Target, a bacterial hydrogenase maturation protease: MKSPAPNQPDPRVVILGVGNELNGDDRAGVAVAEFLQAQLNNPRFLVLNGGNAPENYVGKVIKFAPQVVLLIDAADLGEPPGAVRLVEWDETQGLSASTHSLPPSVMAKYLIAELGCQVLVLAIQAGSLELMQPLTPPVAQAVGEIVETLSQI

Starting binder: MSQKEKTERTLRKLFFKILIILAMKFGGDNEYSEEQLEKFKAIFKAAGVPEEEIEEFERLFYEAFGR

Predicted starting complex, target first:
Amino acid sequence: MKSPAPNQPDPRVVILGVGNELNGDDRAGVAVAEFLQAQLNNPRFLVLNGGNAPENYVGKVIKFAPQVVLLIDAADLGEPPGAVRLVEWDETQGLSASTHSLPPSVMAKYLIAELGCQVLVLAIQAGSLELMQPLTPPVAQAVGEIVETLSQI
Amino acid sequence: MSQKEKTERTLRKLFFKILIILAMKFGGDNEYSEEQLEKFKAIFKAAGVPEEEIEEFERLFYEAFGR
């Protein structure tokens, strides 16, 4: 296990946005990450735009040594578009709206084994996955509310 | 309940879970943890968080500390 970075504040949280920027609402998690990277100025947080390959950022996550990793991803929750649910990483099977190169549960298991951290998933109900389209209005509103809330921590 | 209200409730629950996880890392004994709990409850009440959600936070806090 790698030592925590000595100049990082304790406690620490990683926010990792996931999604495909080309597939409509599937980019919701990426959108959250991008807005937070521009707004959140708190050394206890590391915000990462993981795109469709969040496993590429595992090294950065481990170096930061968080107690909590929050994944933000679009999902099929069976709810109206823009619904937001908080789920455990092991409850995400079958919920993701997009295909990742590595299942989120595999990355979560690895991070837990390396860090002893908690992994949480903030799932956003997708409305449309149409190629090259903007976020649908209800999903865009959910993204804005998430960004506003997390920026005030 | 509107979609906006449901989203706000979910995000408060996320915040509660994050706070509890961090409290577990830094608050080890029952007396210290209860002091933190009461501080958080007072902050949430002043911020207008509905009482039923503050009660949910309290239940999650005690579950995390094995009470």
């Amino acid at each position: 296990m790698k030592s925590p970075a000595p100049n990082q504040p304790d406690p620490r949280v990683v926010i990792l946005g996931v999604g495909n920027e080309l597939n409509g609402d599937d980019r919701a998690g990426v959108a959250v990450a991008e807005f937070l990277q521009a707004q959140l100025n708190n050394p206890r947080f590391l915000v990462l735009n993981g795109g469709n390959a969040p496993e590429n950022y595992v090294g950065k996550v481990i170096k930061f040594a968080p107690q909590v990793v929050l994944l933000i991803d679009a999902a099929d929750l069976g709810e109206p578009p823009g619904a937001v649910r908080l789920v455990e990483w092991d409850e995400t099977q079958g919920l993701s709206a997009s295909t990742h190169s590595l299942p989120p549960s595999v990355m979560a298991k690895y991070l837990i084994a390396e860090l002893g951290c908690q992994v949480l998933v903030l799932a956003i109900q997708a409305g449309s996955l149409e190629l090259m389209q903007p976020l649908t209005p209800p999903v865009a509103q959910a993204v804005g509310e998430i960004v506003e809330t997390l920026s005030q921590i | 309940m509107s979609q906006k209200e449901k989203t706000e409730r979910t995000l408060r629950k996320l915040f509660f879970k994050i706070l509890i996880i961090l409290a577990m890392k830094f608050g080890g004994d029952n007396e210290y943890s209860e002091e933190q709990l009461e501080k958080f409850k007072a902050i949430f009440k002043a911020a207008g968080v509905p009482e039923e959600e503050i009660e949910e936070f309290e239940r999650l806090f005690y579950e995390a500390f094995g009470r």

Every structure and binding effect here is a model's prediction, presumably a reasonable guess but not a measurement.

## Design 1

The binder receives p.Leu22Phe + p.Phe26Tyr in helix 1. The starting binder has no reliable placement, so the old contacts are unknown. Predicted binding is stronger, and this becomes the working design. Phe22 lies against target Pro11 and Val13, while Tyr26 grazes Asp10. An aromatic ring plausibly suits this nonpolar patch, though either mutation could be responsible.

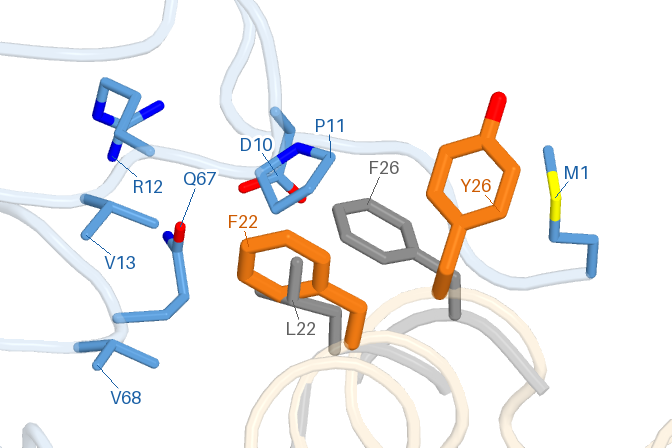
p.Leu22Phe + p.Phe26Tyr near target Asp10, Pro11 and Val13, with old side chains gray, new ones orange and target residues blue. Each close-up shows one of several predicted models, with close polar atoms joined by dashes; the text follows the consensus of the predictions, so the two can differ.

## Design 2

In p.Leu14Ile + p.Lys17Leu, the outgoing Leu14 rests on target Leu70, Leu86, Leu120 and Leu122, and Lys17 on Leu86 and Leu120. Computed binding goes down sharply, and both mutations are dropped. The binder can no longer be placed reliably. Isoleucine's branch near the backbone may fit the leucine cluster poorly, or position 17 may need a long, charged side chain.

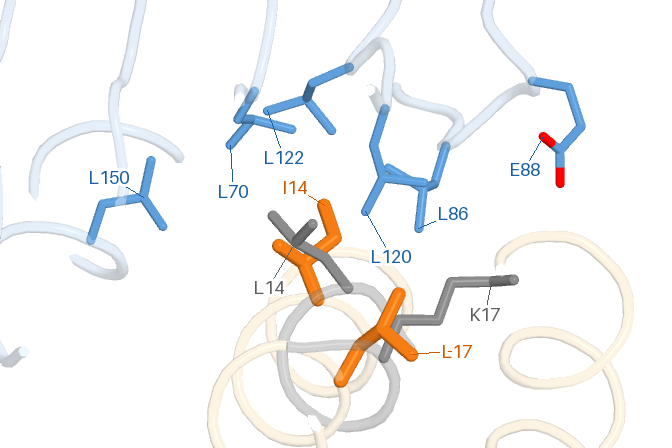
p.Leu14Ile + p.Lys17Leu beside target Leu70, Leu86, Leu120 and Leu122.

## Design 3

p.Phe40Tyr alters a helix 2 residue with no lasting target contact. Computed binding goes up, so Tyr40 joins the working design. It makes no consistent contact either, leaving the gain unexplained.

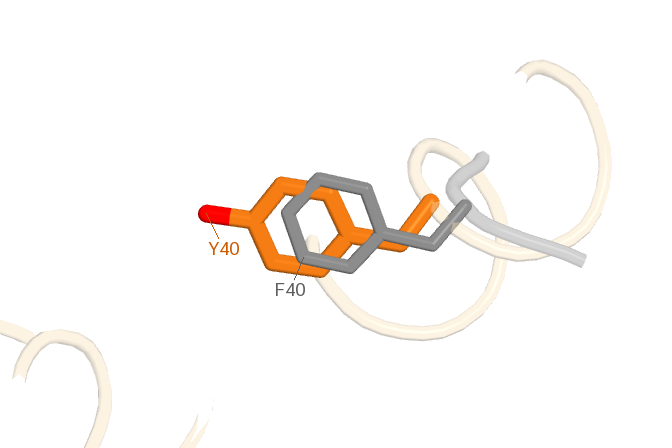
p.Phe40Tyr, with no target residue near enough to draw.

## Design 4

Next comes p.Gln3Arg + p.Lys25Leu + p.Lys45Arg. Gln3 touches target Gly82 and Ala83, Lys25 touches Gln67, and Lys45 has no regular partner. With stronger predicted binding, all three carry forward. Arg3 keeps Gly82, hydrogen-bonds to Gln141 and forms a salt bridge with Glu145. Leu25 still meets Gln67, Arg45 stays free, and binder Phe22 gains target Val68. Arginine's reach and charge are a likely, though unisolated, cause.

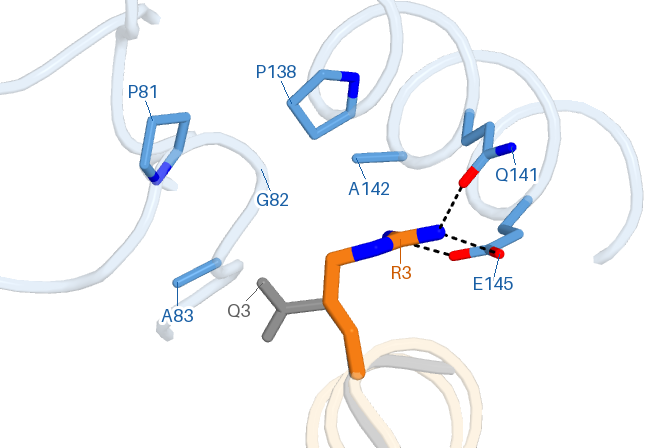
p.Gln3Arg with target Gly82, Gln141 and Glu145.

## Design 5

p.Lys6Glu + p.Glu8Leu replaces two residues that do not consistently touch the target. Predicted binding is stronger, and the working design takes both. Glu6 forms a salt bridge with target Arg85, Leu8 brushes Thr149, and binder Lys13 now meets Leu86. Reversing the charge near Arg85 may help, as may leucine's preference for helices.

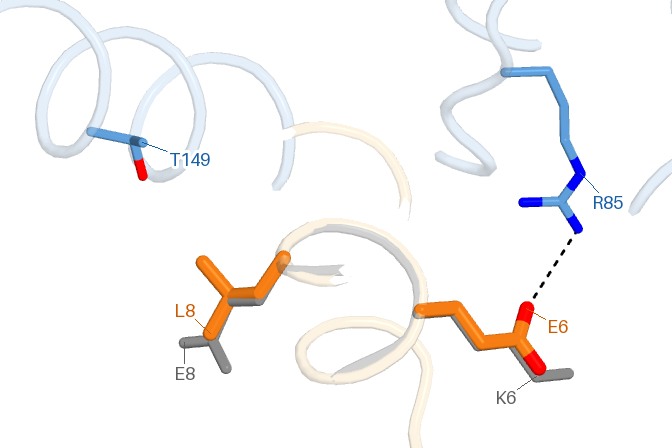
p.Lys6Glu + p.Glu8Leu near target Arg85 and Thr149.

## Design 6

Before p.Phe22Met + p.Tyr26Asp, Phe22 covers target Pro11, Val13, Gln67 and Val68, and Tyr26 lies along Gln8 and Pro9. Computed binding goes down, and the working design stands. Met22 retains only Pro11, and Asp26 loses touch with the target. The rings probably cover this surface better than a slender chain and a short acid.

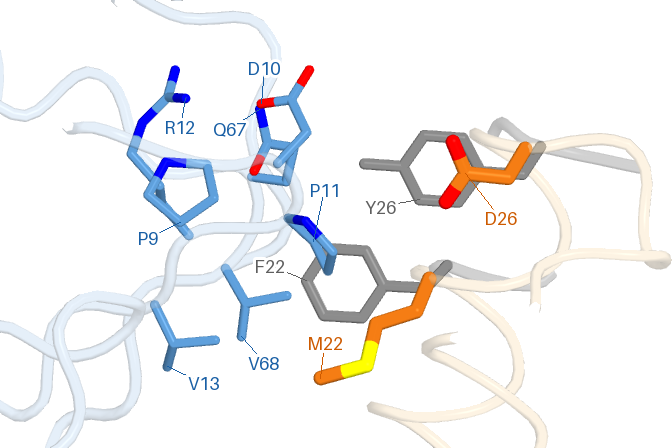
p.Phe22Met + p.Tyr26Asp beside target Pro9, Pro11, Val13, Gln67 and Val68.

## Design 7

p.Lys4Leu + p.Lys13Arg changes the lysines that lie against target Glu145 and Leu86, respectively. Predicted binding is weaker, so neither is kept. Leu4 still meets Glu145, Arg13 only skims Leu86, and binder Arg3 leaves Gly82. Losing a positive charge beside the glutamate may be costly, as may the looser contact with Leu86.

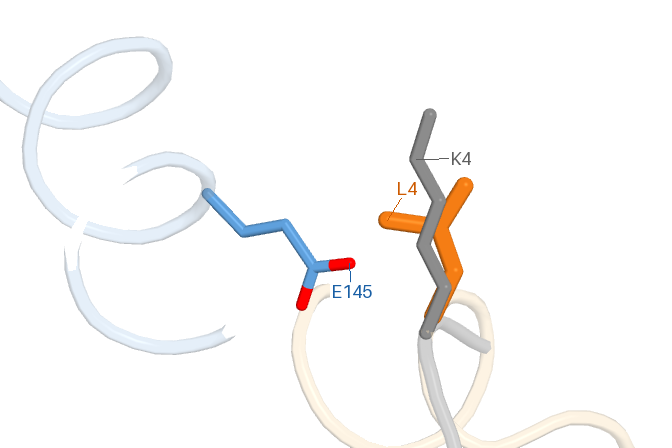
p.Lys4Leu next to target Glu145.

## Design 8

The pair p.Leu11Tyr + p.Tyr26Arg replaces Leu11, seated among target Leu122, Ile146 and Thr149, and Tyr26, beside Gln8 and Pro9. Computed binding drops steeply, and the pair is discarded. No dependable binding arrangement emerges. Tyrosine may be too bulky for the leucine's site, although losing the ring at 26 could contribute.

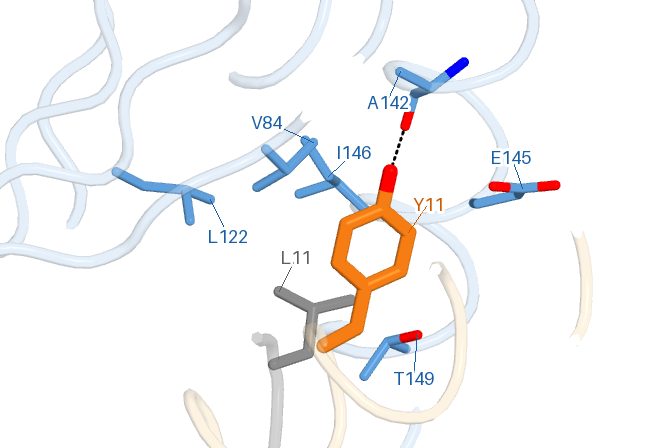
p.Leu11Tyr among target Leu122, Ile146 and Thr149.

## Design 9

With p.Glu6Leu + p.Lys17Arg, the residues replaced are Glu6, paired with target Arg85, and Lys17, lying on Leu86 and Leu120. Predicted binding is about the same, and the working design stays. Leu6 has no partner, while Arg17 keeps Leu120 and forms a salt bridge with Glu88. Binder Thr10 gains Leu86 as Lys13 loses it. One salt bridge may offset the other, or neither may matter much.

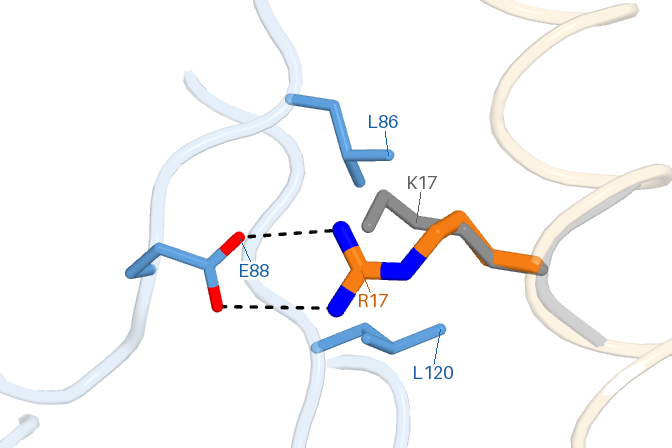
p.Lys17Arg with target Leu86, Glu88 and Leu120.

## Design 10

p.Ile18Met + p.Ala42Glu changes Ile18, which touches target Leu120, and Ala42, which has no stable contact. Computed binding hardly moves, and neither is adopted. Met18 meets Val13 instead, and Glu42 stays free. Binder Tyr32 gains target Lys2, while Tyr26 loses Pro9. Position 18 seems to tolerate exchanging one nonpolar contact for another.

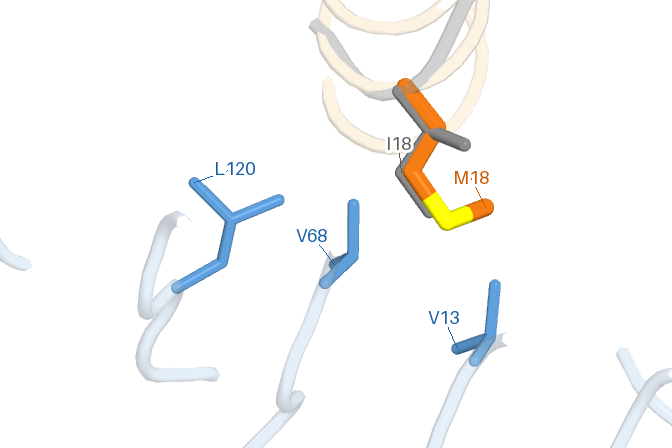
p.Ile18Met near target Val13, Val68 and Leu120.

## Design 11

In p.Leu8Met + p.Leu11Val, Leu8 starts out just touching target Thr149, and Leu11 against Leu122, Ile146 and Thr149. Weaker predicted binding leaves the working design unchanged. Met8 behaves like Leu8, while Val11 trades Leu122 for Leu150. Binder Thr7 gains a hydrogen bond to Glu145, but the Arg3–Gly82, Glu6–Arg85 and Lys17–Leu120 contacts (binder first) disappear. The shorter valine may shift the helix.

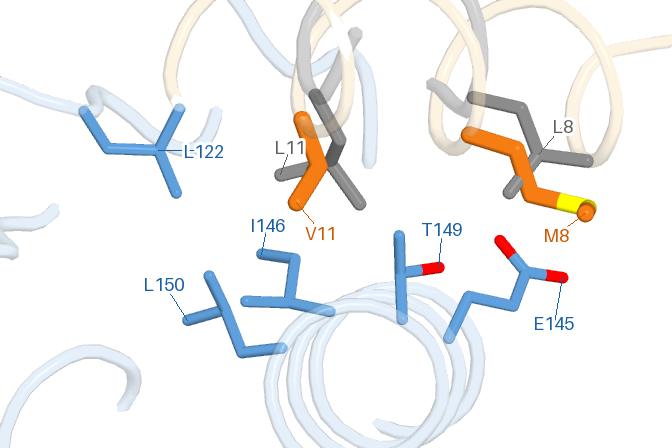
p.Leu8Met + p.Leu11Val beside target Leu122, Ile146, Thr149 and Leu150.

## Design 12

p.Arg3Tyr + p.Ile21Phe replaces Arg3, which engages target Gly82, Gln141 and Glu145, and Ile21, which rests on Val68 and Gln118. Predicted binding is much weaker, and both are set aside. Tyr3 hydrogen-bonds to the Gly82 backbone but loses Gln141 and Glu145, while Phe21 trades Val68 for Gln67. The lost salt bridge and a ring too large for position 21 are both plausible causes.

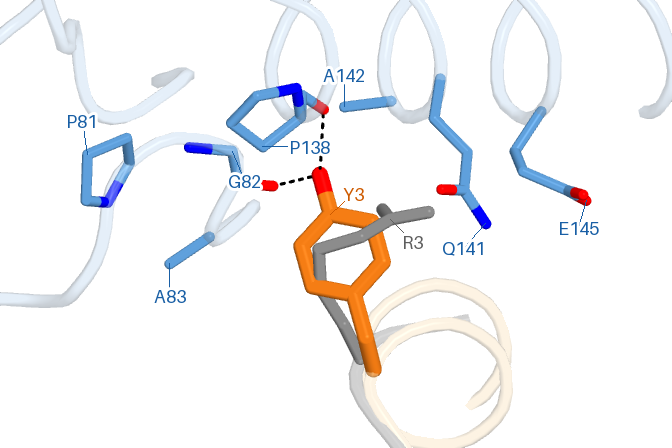
p.Arg3Tyr with target Gly82, Gln141 and Glu145.

## Design 13

For p.Thr7Ala + p.Leu8Tyr, the original Thr7 sits on target Val84, and Leu8 lightly touches Thr149. Computed binding goes far down, so the working design remains. Ala7 keeps Val84, and Tyr8 meets Glu145 and hydrogen-bonds to Glu148. Other contacts appear too, but binder Leu14 loses Leu120 and Phe22 loses Gln67. The contacts do not clearly explain the drop, though the smaller alanine may fit more loosely.

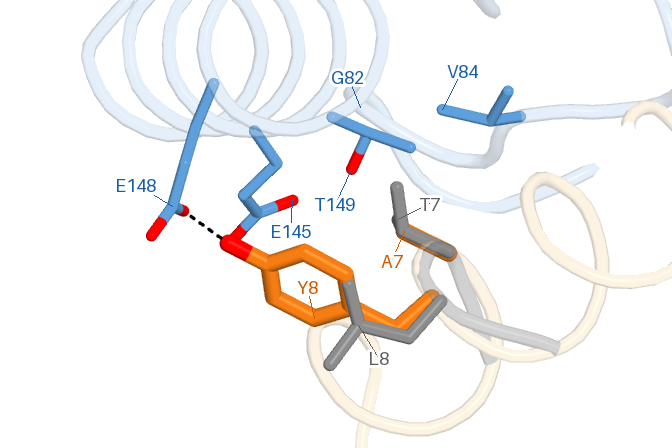
p.Thr7Ala + p.Leu8Tyr near target Val84, Glu145, Glu148 and Thr149.

## Design 14

p.Leu11Asn + p.Phe22Met alters Leu11, against target Leu122, Ile146 and Thr149, and Phe22, against Pro11, Val13, Gln67 and Val68. Predicted binding weakens greatly, and neither carries forward. The binder's placement becomes uncertain. Design 6 stays docked with Met22, so suspicion falls on Asn11, a polar amide at a largely nonpolar site.

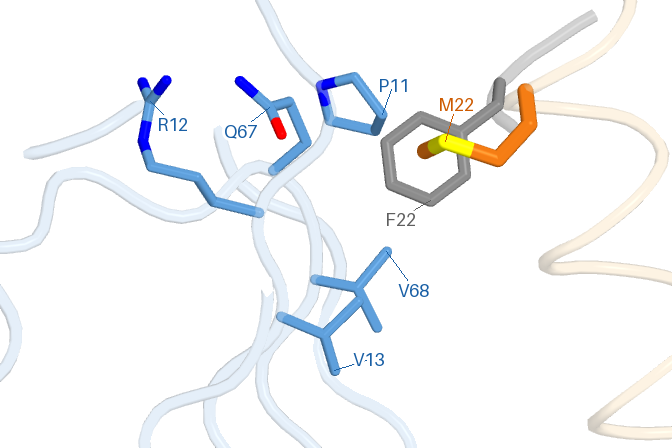
p.Phe22Met, laid onto the earlier design's pose, near target Pro11, Val13, Gln67 and Val68.

## Design 15

In p.Lys13Leu + p.Ala64Glu, the outgoing Lys13 touches target Leu86, while Ala64 in helix 3 has no lasting contact. Computed binding goes up sharply, making this the working design. Leu13 stays on Leu86, joined by binder Thr10, and Leu25 gains Pro9 and Pro11. Glu64 stays free. Binder Leu11, Leu14 and Phe22 lose Ile146, Leu120 and Gln67, respectively. Leucine probably suits Leu86 better than a charged chain does, though an indirect effect of Glu64 is possible.

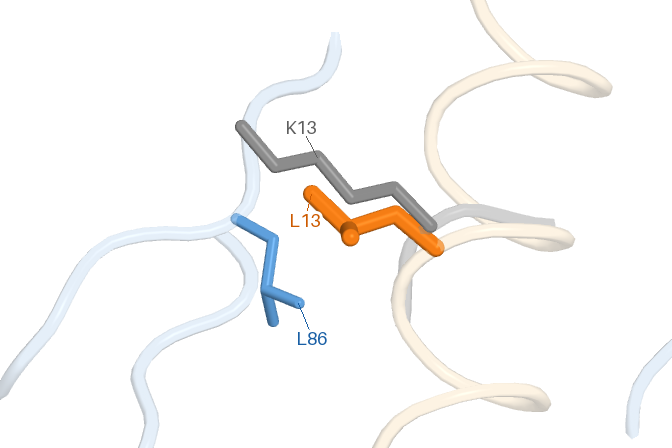
p.Lys13Leu against target Leu86.

## Design 16

p.Leu25Phe + p.Tyr32Ser changes Leu25, lying on target Pro9, Pro11 and Gln67, and Tyr32, which touches Pro11 and hydrogen-bonds to Arg44. Predicted binding is far weaker, and both are rejected. Phe25 keeps only Gln67, and Ser32 makes no consistent contact. Binder Leu11 regains Ile146, but Lys39 and Tyr40 lose target Ile153, and Ile43 loses Gln152. Tyr32 may anchor helix 2, although the bulkier Phe25 could share responsibility.

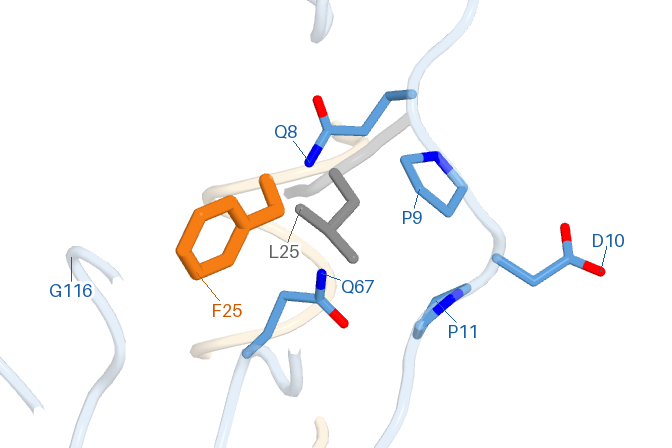
p.Leu25Phe near target Pro9, Pro11 and Gln67.

## What the predictions favor

Design 15 is the best overall, with a confidently modelled interface and far stronger predicted binding than the start.

Its sequence: MSRKEETLRTLRLLFFKILIIFAMLYGGDNEYSEEQLEKYKAIFRAAGVPEEEIEEFERLFYEEFGR

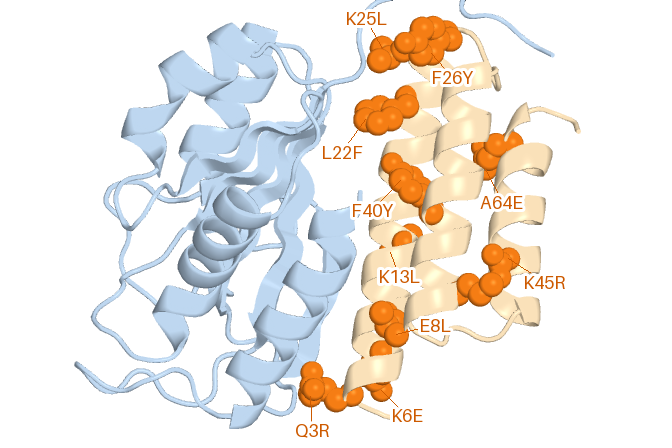
The final complex, with the target pale blue, the binder pale orange and side chains that differ from the start as orange spheres.

The predictions favor a largely nonpolar face on binder helix 1. Leu11, Leu13 and Leu14 cover target Leu122, Leu86 and Leu70, while Phe15 meets Thr149, Leu150 and Ile153. Further along, Ile18, Ile21, Phe22 and Leu25 cover target Phe45, Val68, Val13, Pro11 and Pro9. Medium aliphatic side chains appear to suit positions 11, 13, 14, 21 and 25, and aromatic rings 22, 26 and 32.

Polar contacts border this face. Binder Arg3 and Lys4 place positive charge by target Glu145, and Thr10 and Tyr26 hydrogen-bond to the backbone of Val84 and Pro9. From helix 2, Tyr32 engages target Arg44, while Lys39 and Tyr40 reach Ile153. Positions 6, 17 and 18 allow some variation.

Most mutations come in combinations, so the cautions are inferences. The predictions disfavor bulkier, shorter or polar replacements for binder Leu11, isoleucine at 14 together with leucine at 17, loss of positive charge at 3 or 4, new rings at 8, 21 or 25, and removal of the rings at 22, 26 or 32.